We start with a 63-residue minibinder and its target, the ribonuclease P protein component from Planctomycetota.

The target: MICSGTHDLQEQMLMVQDGLPVVALDAERFPRSLRVTKSKDFARVHRHNVFAADSMLVVRGSMNQRSYSRLGLSVSRKVGHAPLRNYWKRLIREAFRTLRLELPEGYDLVVRPRRGAKPSLLEIRRSLPKLARQVVRKWERKNK

The starting design: QDEDYNIDGLSDDEKLGYLEYLFKEFFGEEAWRRFAAQYSRSQLVRMAQQAYNRFEAKEDAEQ

Predicted starting complex, target first:
């Protein structure tokens, strides 16, 4: 059961957009590059809250500061056991690699299997570029 | 190098960093300090997981 105070703040977090630099006071206790970068990437993608979905995939996106796009994989234990999760990851990586010329550049694209979808390279190849383009359009409208 | 955006792969410290960064980006450092002071480390880790799950739930609701 969620406390009312905690619940309110979580909802406010989902509604607020502005961001500030992270304070690095604990950097010496933990590797900065591993902890801050990974957590920051997760938070940044969620902060902007731009995604598109179909029956096969969900794609979240955020403009990065690179001239190329990066792939992130969000294949949780809810998808299934490890062999199935690894198969999903392999297929999504293969689709990303082979479709590079059709995918937008300059975006971090986080890809998650849609709940209930069965892995299929053909369907992933149809879905990924379509959703990625939708993400870019939504990003551009939101961040003008 | 490895672009794994799956929260299941994050340590508790990384989950805390996610929550802290996300909260500070929306509400600022002073608000984070007041919020975090109310809860144990394990509670904050669970809240990080809950925040992540709420974003996934919004995605799952998309038609």
């Amino acid at each position: 059961m969620i406390c009312s105070g905690t619940h309110d703040l979580q909802e406010q977090m989902l509604m607020v957009q502005d961001g500030l630099p992270v304070v690095a006071l604990d950097a010496e206790r933990f590797p900065r590059s591993l902890r801050v970068t990974k957590s920051k990437d997760f938070a940044r993608v969620h902060r902007h809250n731009v995604f598109a979905a179909d029956s096969m995939l969900v794609v979240r996106g955020s403009m990065n500061q690179r001239s190329y796009s990066r792939l992130g994989l969000s294949v949780s234990r809810k998808v299934g056991h490890a062999p199935l999760r690894n198969y999903w990851k392999r297929l999504i990586r293969e689709a990303f690699r082979t479709l590079r010329l059709e995918l937008p550049e300059g975006y971090d694209l986080v890809v998650r299997p849609r709940r209930g979808a069965k892995p299929s390279l053909l369907e992933i190849r149809r879905s990924l570029p379509k959703l990625a383009r939708q993400v870019v359009r939504k990003w551009e409208r939101k961040n003008k | 190098q490895d672009e794994d955006y799956n929260i299941d792969g994050l340590s508790d410290d990384e989950k805390l960093g996610y929550l802290e960064y996300l909260f500070k980006e929306f509400f600022g450092e002073e608000a984070w300090r007041r919020f975090a002071a109310q809860y144990s480390r394990s509670q904050l880790v669970r809240m990080a997981q809950q925040a992540y799950n709420r974003f996934e739930a919004k995605e799952d609701a998309e038609q």

Every structure and binding outcome here is predicted, and none is measured.

The binder has an opening loop and three helices. The loop runs along a target strand, with binder Tyr5 against target Phe42 and binder Asp8 paired with target Arg77. From the first helix, binder Tyr18, Tyr21 and Leu22 gather around Ala43 on a target helix. The third helix sets binder Tyr52 and Phe55 against target His46, and its acidic residues meet target Arg60, Lys78 and Arg112. Each swap is made in the binder and judged against the current lead, initially this design.

## Step 1: Tyr5 and Asp13

The pair p.Tyr5Ile/p.Asp13Leu is predicted to impair binding greatly. In the lead, Tyr5 lies against target Asp41, Phe42, Gly72 and Val110, while Asp13, in the first helix, touches target Phe30. Isoleucine may cover less surface than the ring, but the variant has no reliable pose, and either swap could be responsible.

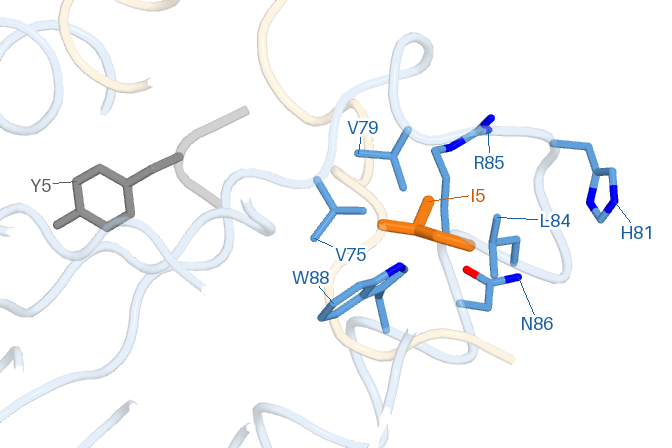
The p.Tyr5Ile swap overlaid on the lead's pose, old side chain gray and new orange, with target residues including Val75, Arg85 and Trp88 in blue. Here and below, any dashes link polar atoms that lie close in one sampled model; the text goes by what most predictions agree on, which may be fewer bonds.

## Step 2: Phe55

With p.Phe55Trp, the design is predicted to bind much more weakly. Phe55 nestles among target His46, Asn49 and Arg60. The variant cannot be placed with confidence, so we can only infer that the larger ring fits this spot poorly.

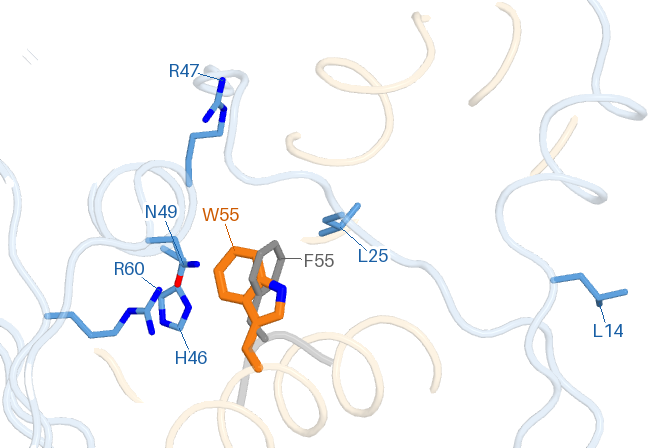
The p.Phe55Trp swap with target His46, Asn49 and Arg60.

## Step 3: Asp13 and Glu56

Next, p.Asp13Val/p.Glu56Gln is predicted to impair binding severely. Glu56, in the third helix, forms a salt bridge with target Lys78 that neutral glutamine cannot make. Removing two acids may suit this basic target badly, though no dependable pose emerges and their effects cannot be separated.

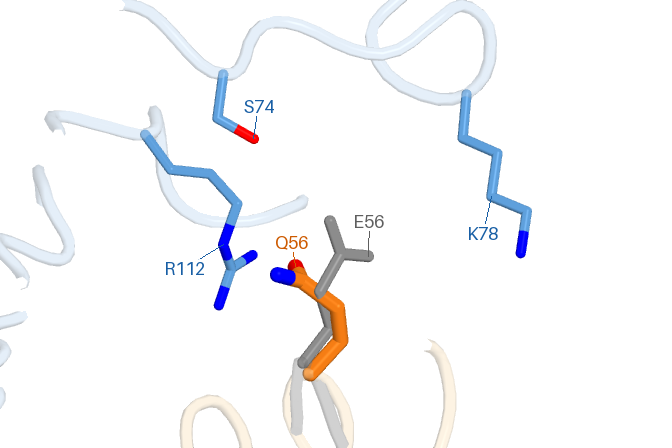
The p.Glu56Gln swap with target Ser74, Lys78 and Arg112.

## Step 4: Asp13

The p.Asp13Glu variant is predicted to bind more weakly. Where aspartate rests on target Phe30, glutamate only grazes target Arg35. The binder shifts, and its Phe23 and Phe27 leave target Met13. Since the charge is unchanged, the extra length is the likelier cause.

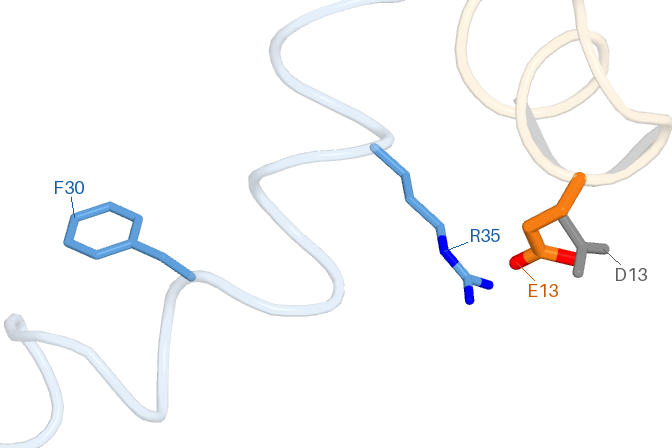
The p.Asp13Glu swap with target Phe30 and Arg35.

## Step 5: Asp8

In the opening loop, p.Asp8Ser is predicted to impair binding sharply. Asp8 holds target Arg77 through packing, a salt bridge and a hydrogen bond to its backbone. The variant's placement is uncertain, but serine lacks the charge for that bridge.

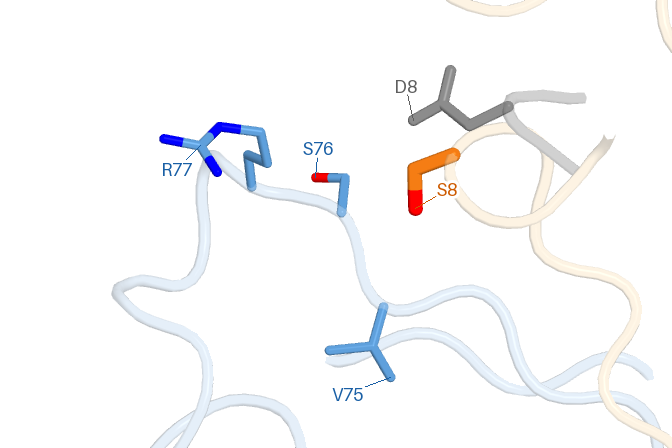
The p.Asp8Ser swap with target Val75, Ser76 and Arg77.

## Step 6: Tyr5 and Leu22

Carrying p.Tyr5Arg/p.Leu22Met, the design is predicted to bind far more weakly. Leu22 normally lies on target Ala43 and Arg47. Methionine is more flexible, and arginine replaces Tyr5's ring with a positive charge facing a basic protein. Either could hurt, and the new contacts are unresolved.

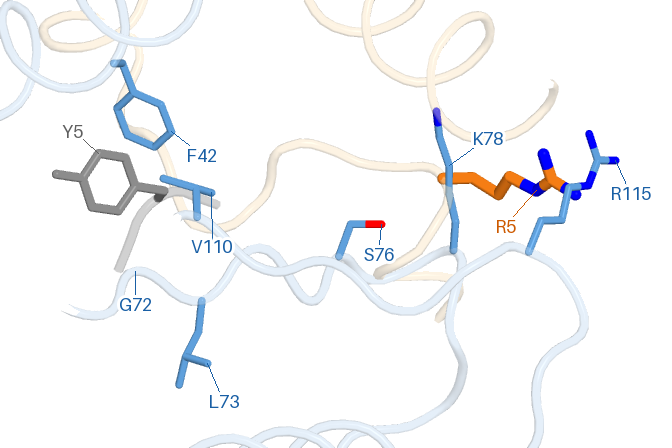
The p.Tyr5Arg swap overlaid on the lead's pose, with target Phe42, Leu73 and Val110.

## Step 7: Tyr21 and Glu25

Together, p.Tyr21Val/p.Glu25Arg are predicted to impair binding. From the first helix, Tyr21 covers target Lys40 and Ala43, and Glu25 leans on target Arg47. Valine may fall short, and arginine may repel Arg47, but there is no trustworthy pose to check either idea against.

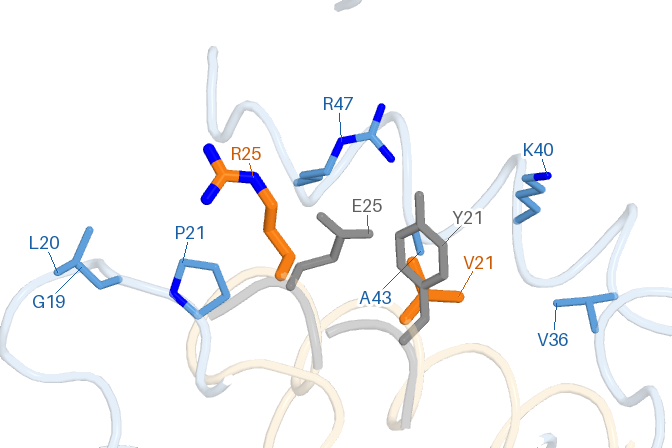
The p.Tyr21Val/p.Glu25Arg swaps with target Lys40, Ala43 and Arg47.

## Step 8: Asp8

The swap p.Asp8Gln is predicted to impair binding greatly, and it leaves the pose uncertain. Glutamine, like serine, can form hydrogen bonds but no salt bridge with target Arg77. Two neutral replacements of different lengths now suggest that the charge matters.

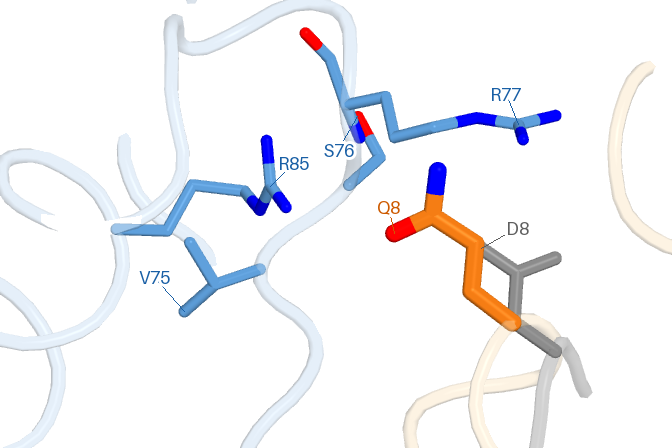
The p.Asp8Gln swap with target Ser76, Arg77 and Arg85.

## Step 9: Phe35 and Tyr52

The p.Phe35Ile/p.Tyr52His variant is predicted to bind much more weakly. Phe35, in the second helix, touches target Leu9, while Tyr52 meets target Phe42 and His46 and hydrogen-bonds to Ser74. Both replacements are smaller and may lose that reach, though the complex is too uncertain to tell.

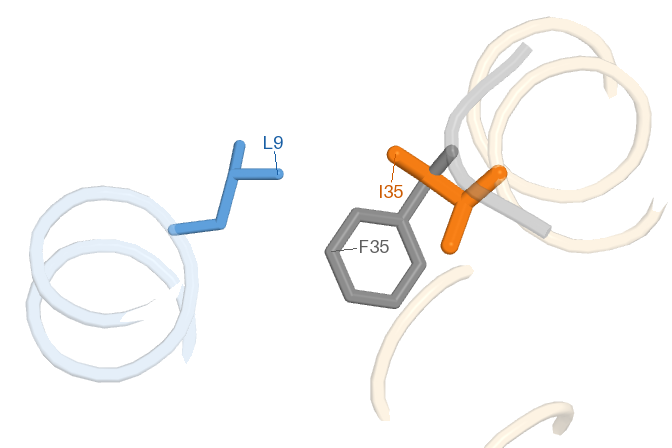
The p.Phe35Ile swap overlaid on the lead's pose, with target Leu9.

## Step 10: Lys58

In the third helix, p.Lys58Leu is predicted to improve binding. The pose shifts, but both side chains rest on target Phe51, so the contacts alone do not explain the gain. Plausibly, leucine suits the aromatic ring better and spares a basic target one positive charge. This becomes the current lead.

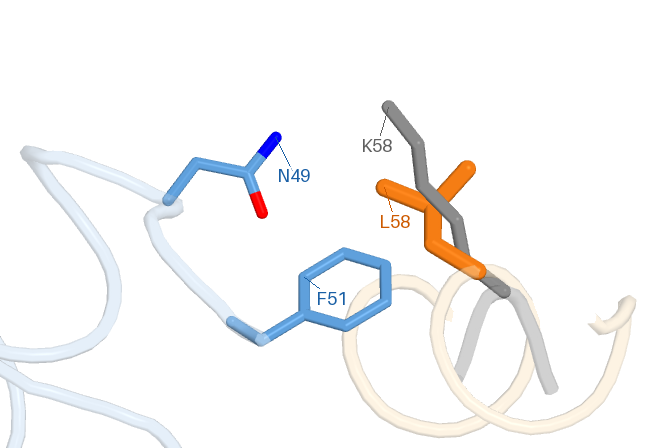
The p.Lys58Leu swap with target Asn49 and Phe51.

## Step 11: Phe55

With p.Phe55Ala, the design is predicted to bind far more weakly. Alanine removes the ring that lies against target His46 and Arg60, and no clear pose remains. Since tryptophan also fares badly, the site seems to favor phenylalanine's size and shape.

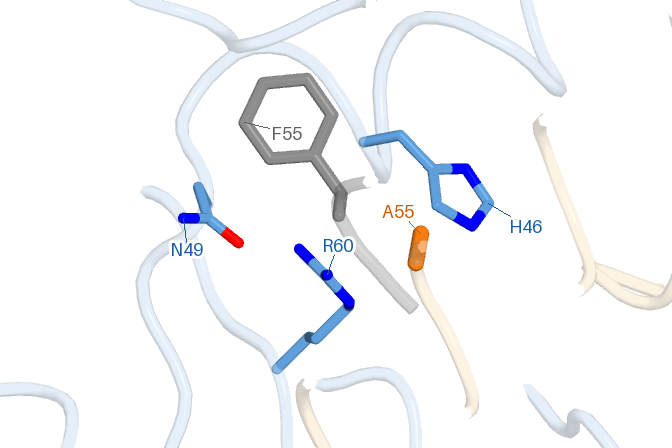
The p.Phe55Ala swap with target His46, Asn49 and Arg60.

## Step 12: Glu3

The loop swap p.Glu3Tyr is predicted to leave binding about the same. Tyrosine keeps the backbone hydrogen bonds to target Leu71 and Leu73 and adds packing on Arg70, Leu71 and Gly72. As the pose shifts, binder Tyr5 trades target Asp41 for Val45, and binder Asp4 loses its salt bridge to target Lys89. Gains and losses may cancel, and the swap is not kept.

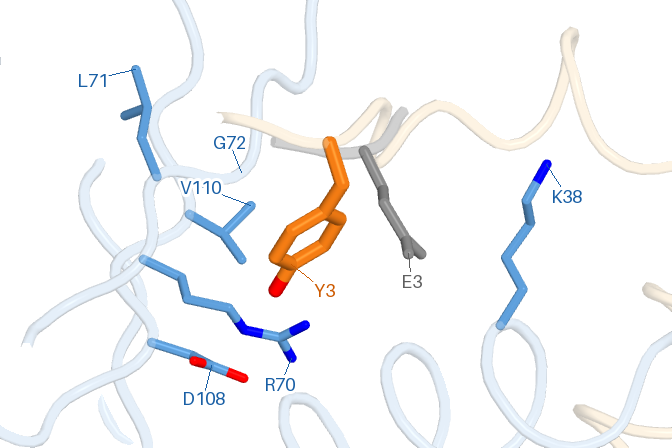
The p.Glu3Tyr swap with target Arg70, Leu71 and Gly72.

## Step 13: Tyr5 and Leu58

The combination p.Tyr5Ala/p.Leu58Tyr is predicted to impair binding severely. One swap strips away the ring beside target Phe42, and the other adds bulk beside target Phe51. The variant has no credible placement, and we cannot divide the blame.

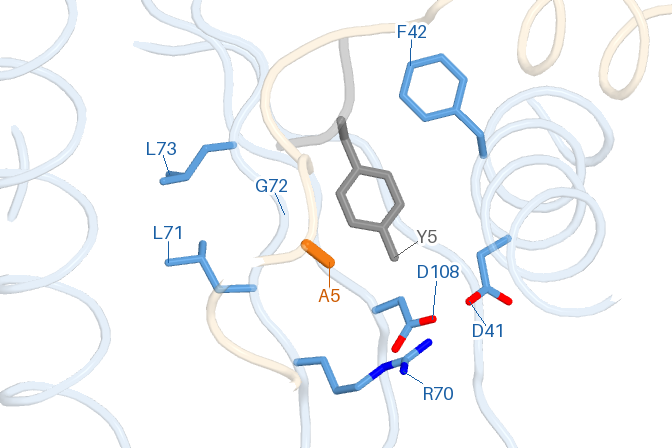
The p.Tyr5Ala swap overlaid on the lead's pose, with target Asp41, Phe42 and Gly72.

## Step 14: Asp4

The p.Asp4Met variant is predicted to bind much more weakly. Methionine cannot keep the loop's salt bridge to target Lys89, and its own contacts are unclear. Step 12 loses that bridge at no net cost, so either new packing compensates there or methionine brings a further penalty here.

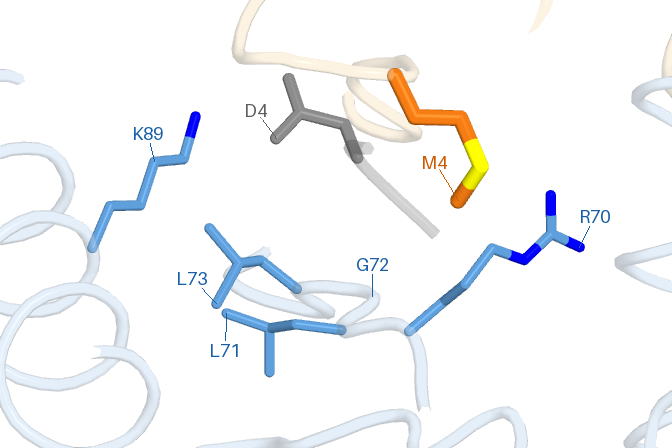
The p.Asp4Met swap overlaid on the lead's pose, with target Leu71, Leu73 and Lys89.

## Step 15: Glu3 and Tyr5

Now p.Glu3Pro/p.Tyr5Leu is predicted to impair binding greatly. Both positions pair their backbones with the target strand at Leu73. Proline has no backbone hydrogen to donate, and leucine lacks tyrosine's flat face. Either might unseat the loop, but the modelled complex is unreliable.

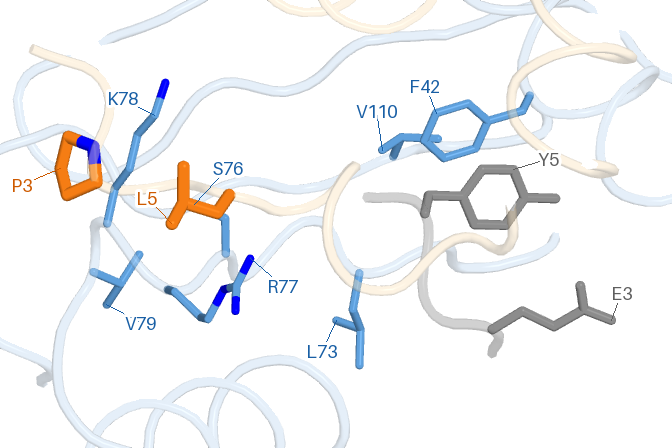
The p.Glu3Pro/p.Tyr5Leu swaps overlaid on the lead's pose, with target Phe42, Leu73 and Val110.

## Step 16: Gln1 and Leu10

With p.Gln1Glu/p.Leu10Trp, the design is predicted to bind far more tightly. Leu10, in the loop, touches target Lys38 and Phe42, whereas tryptophan lies on Ser39 and Phe42 and hydrogen-bonds to the backbone of target Thr37. Position 1 merely brushes the target, at Leu71 before and Arg90 after.

The pose also shifts. Binder Tyr5 leaves target Asp41 and Phe42 for Thr37, binder Glu3 releases target Leu73, and binder Glu56 gains target Arg112. Tryptophan's broad, hydrogen-bonding ring and glutamate's charge could both help, so the credit belongs to the pair. Both join Leu58 in the current lead.

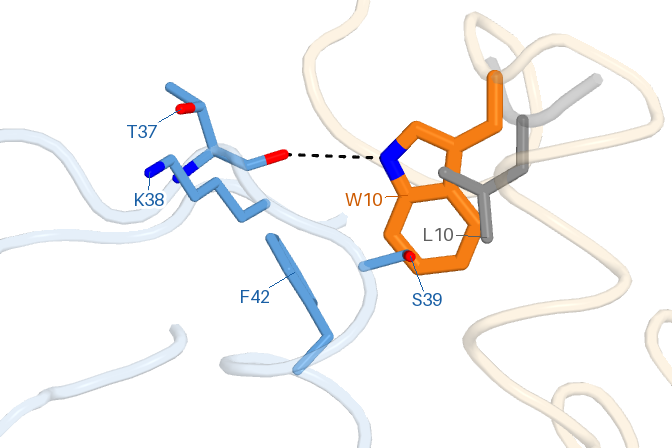
The p.Leu10Trp swap with target Thr37, Lys38, Ser39 and Phe42.

## Step 17: Tyr21

The swap p.Tyr21Gly is predicted to impair binding sharply. Tyr21 now spans target Lys40, Ala43 and Arg44. Glycine offers no side chain and tends to loosen helices, which may be why no convincing pose appears.

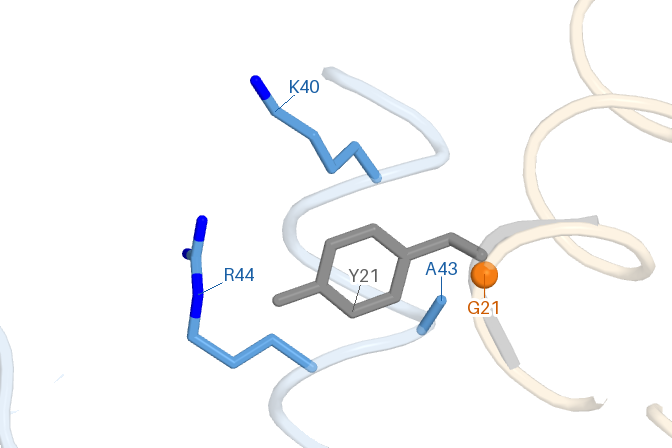
The p.Tyr21Gly swap overlaid on the lead's pose, with target Lys40, Ala43 and Arg44.

## Step 18: Asp2 and Tyr21

The p.Asp2Pro/p.Tyr21Asn variant is predicted to bind far more weakly. In the lead's loop, Asp2 forms salt bridges with target Arg90 and Arg93. Proline cannot make them, and asparagine offers little of Tyr21's packing surface. Both losses may count, though the new pose is in doubt.

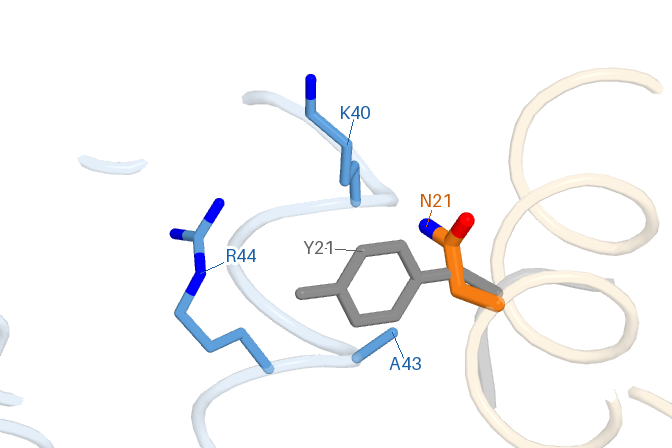
The p.Tyr21Asn swap overlaid on the lead's pose, with target Lys40, Ala43 and Arg44.

## What the predictions favor

The best design comes from step 16. It carries p.Gln1Glu/p.Leu10Trp/p.Lys58Leu, has a confidently modelled interface, and is predicted to bind far more tightly than the start.

Its sequence: EDEDYNIDGWSDDEKLGYLEYLFKEFFGEEAWRRFAAQYSRSQLVRMAQQAYNRFEALEDAEQ

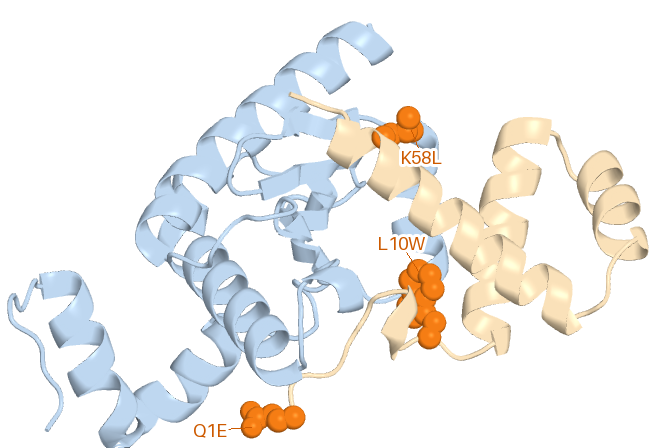
The whole final complex, target pale blue and binder pale orange, with the p.Gln1Glu/p.Leu10Trp/p.Lys58Leu side chains as orange spheres.

Against this target, the predictions favor well-fitted rings flanked by acids. Binder Tyr18, Tyr21, Leu22, Tyr52 and Phe55 cover the target helix from Lys40 to Arg47. Single swaps support a large side chain at binder position 21, phenylalanine at 55, and leucine over lysine at 58. Tryptophan at 10 is favored together with glutamate at 1.

Among the binder's acids, single swaps support aspartate at 4, 8 and 13. Contacts also argue for keeping Asp2, Glu59 and Asp60, which pair with target arginines. Binder Tyr5 looks worth keeping too, although it is never changed alone, while position 3 tolerates tyrosine.

The predictions disfavor neutralizing the loop's aspartates, stripping the ring from position 21, and making position 55 much larger or smaller.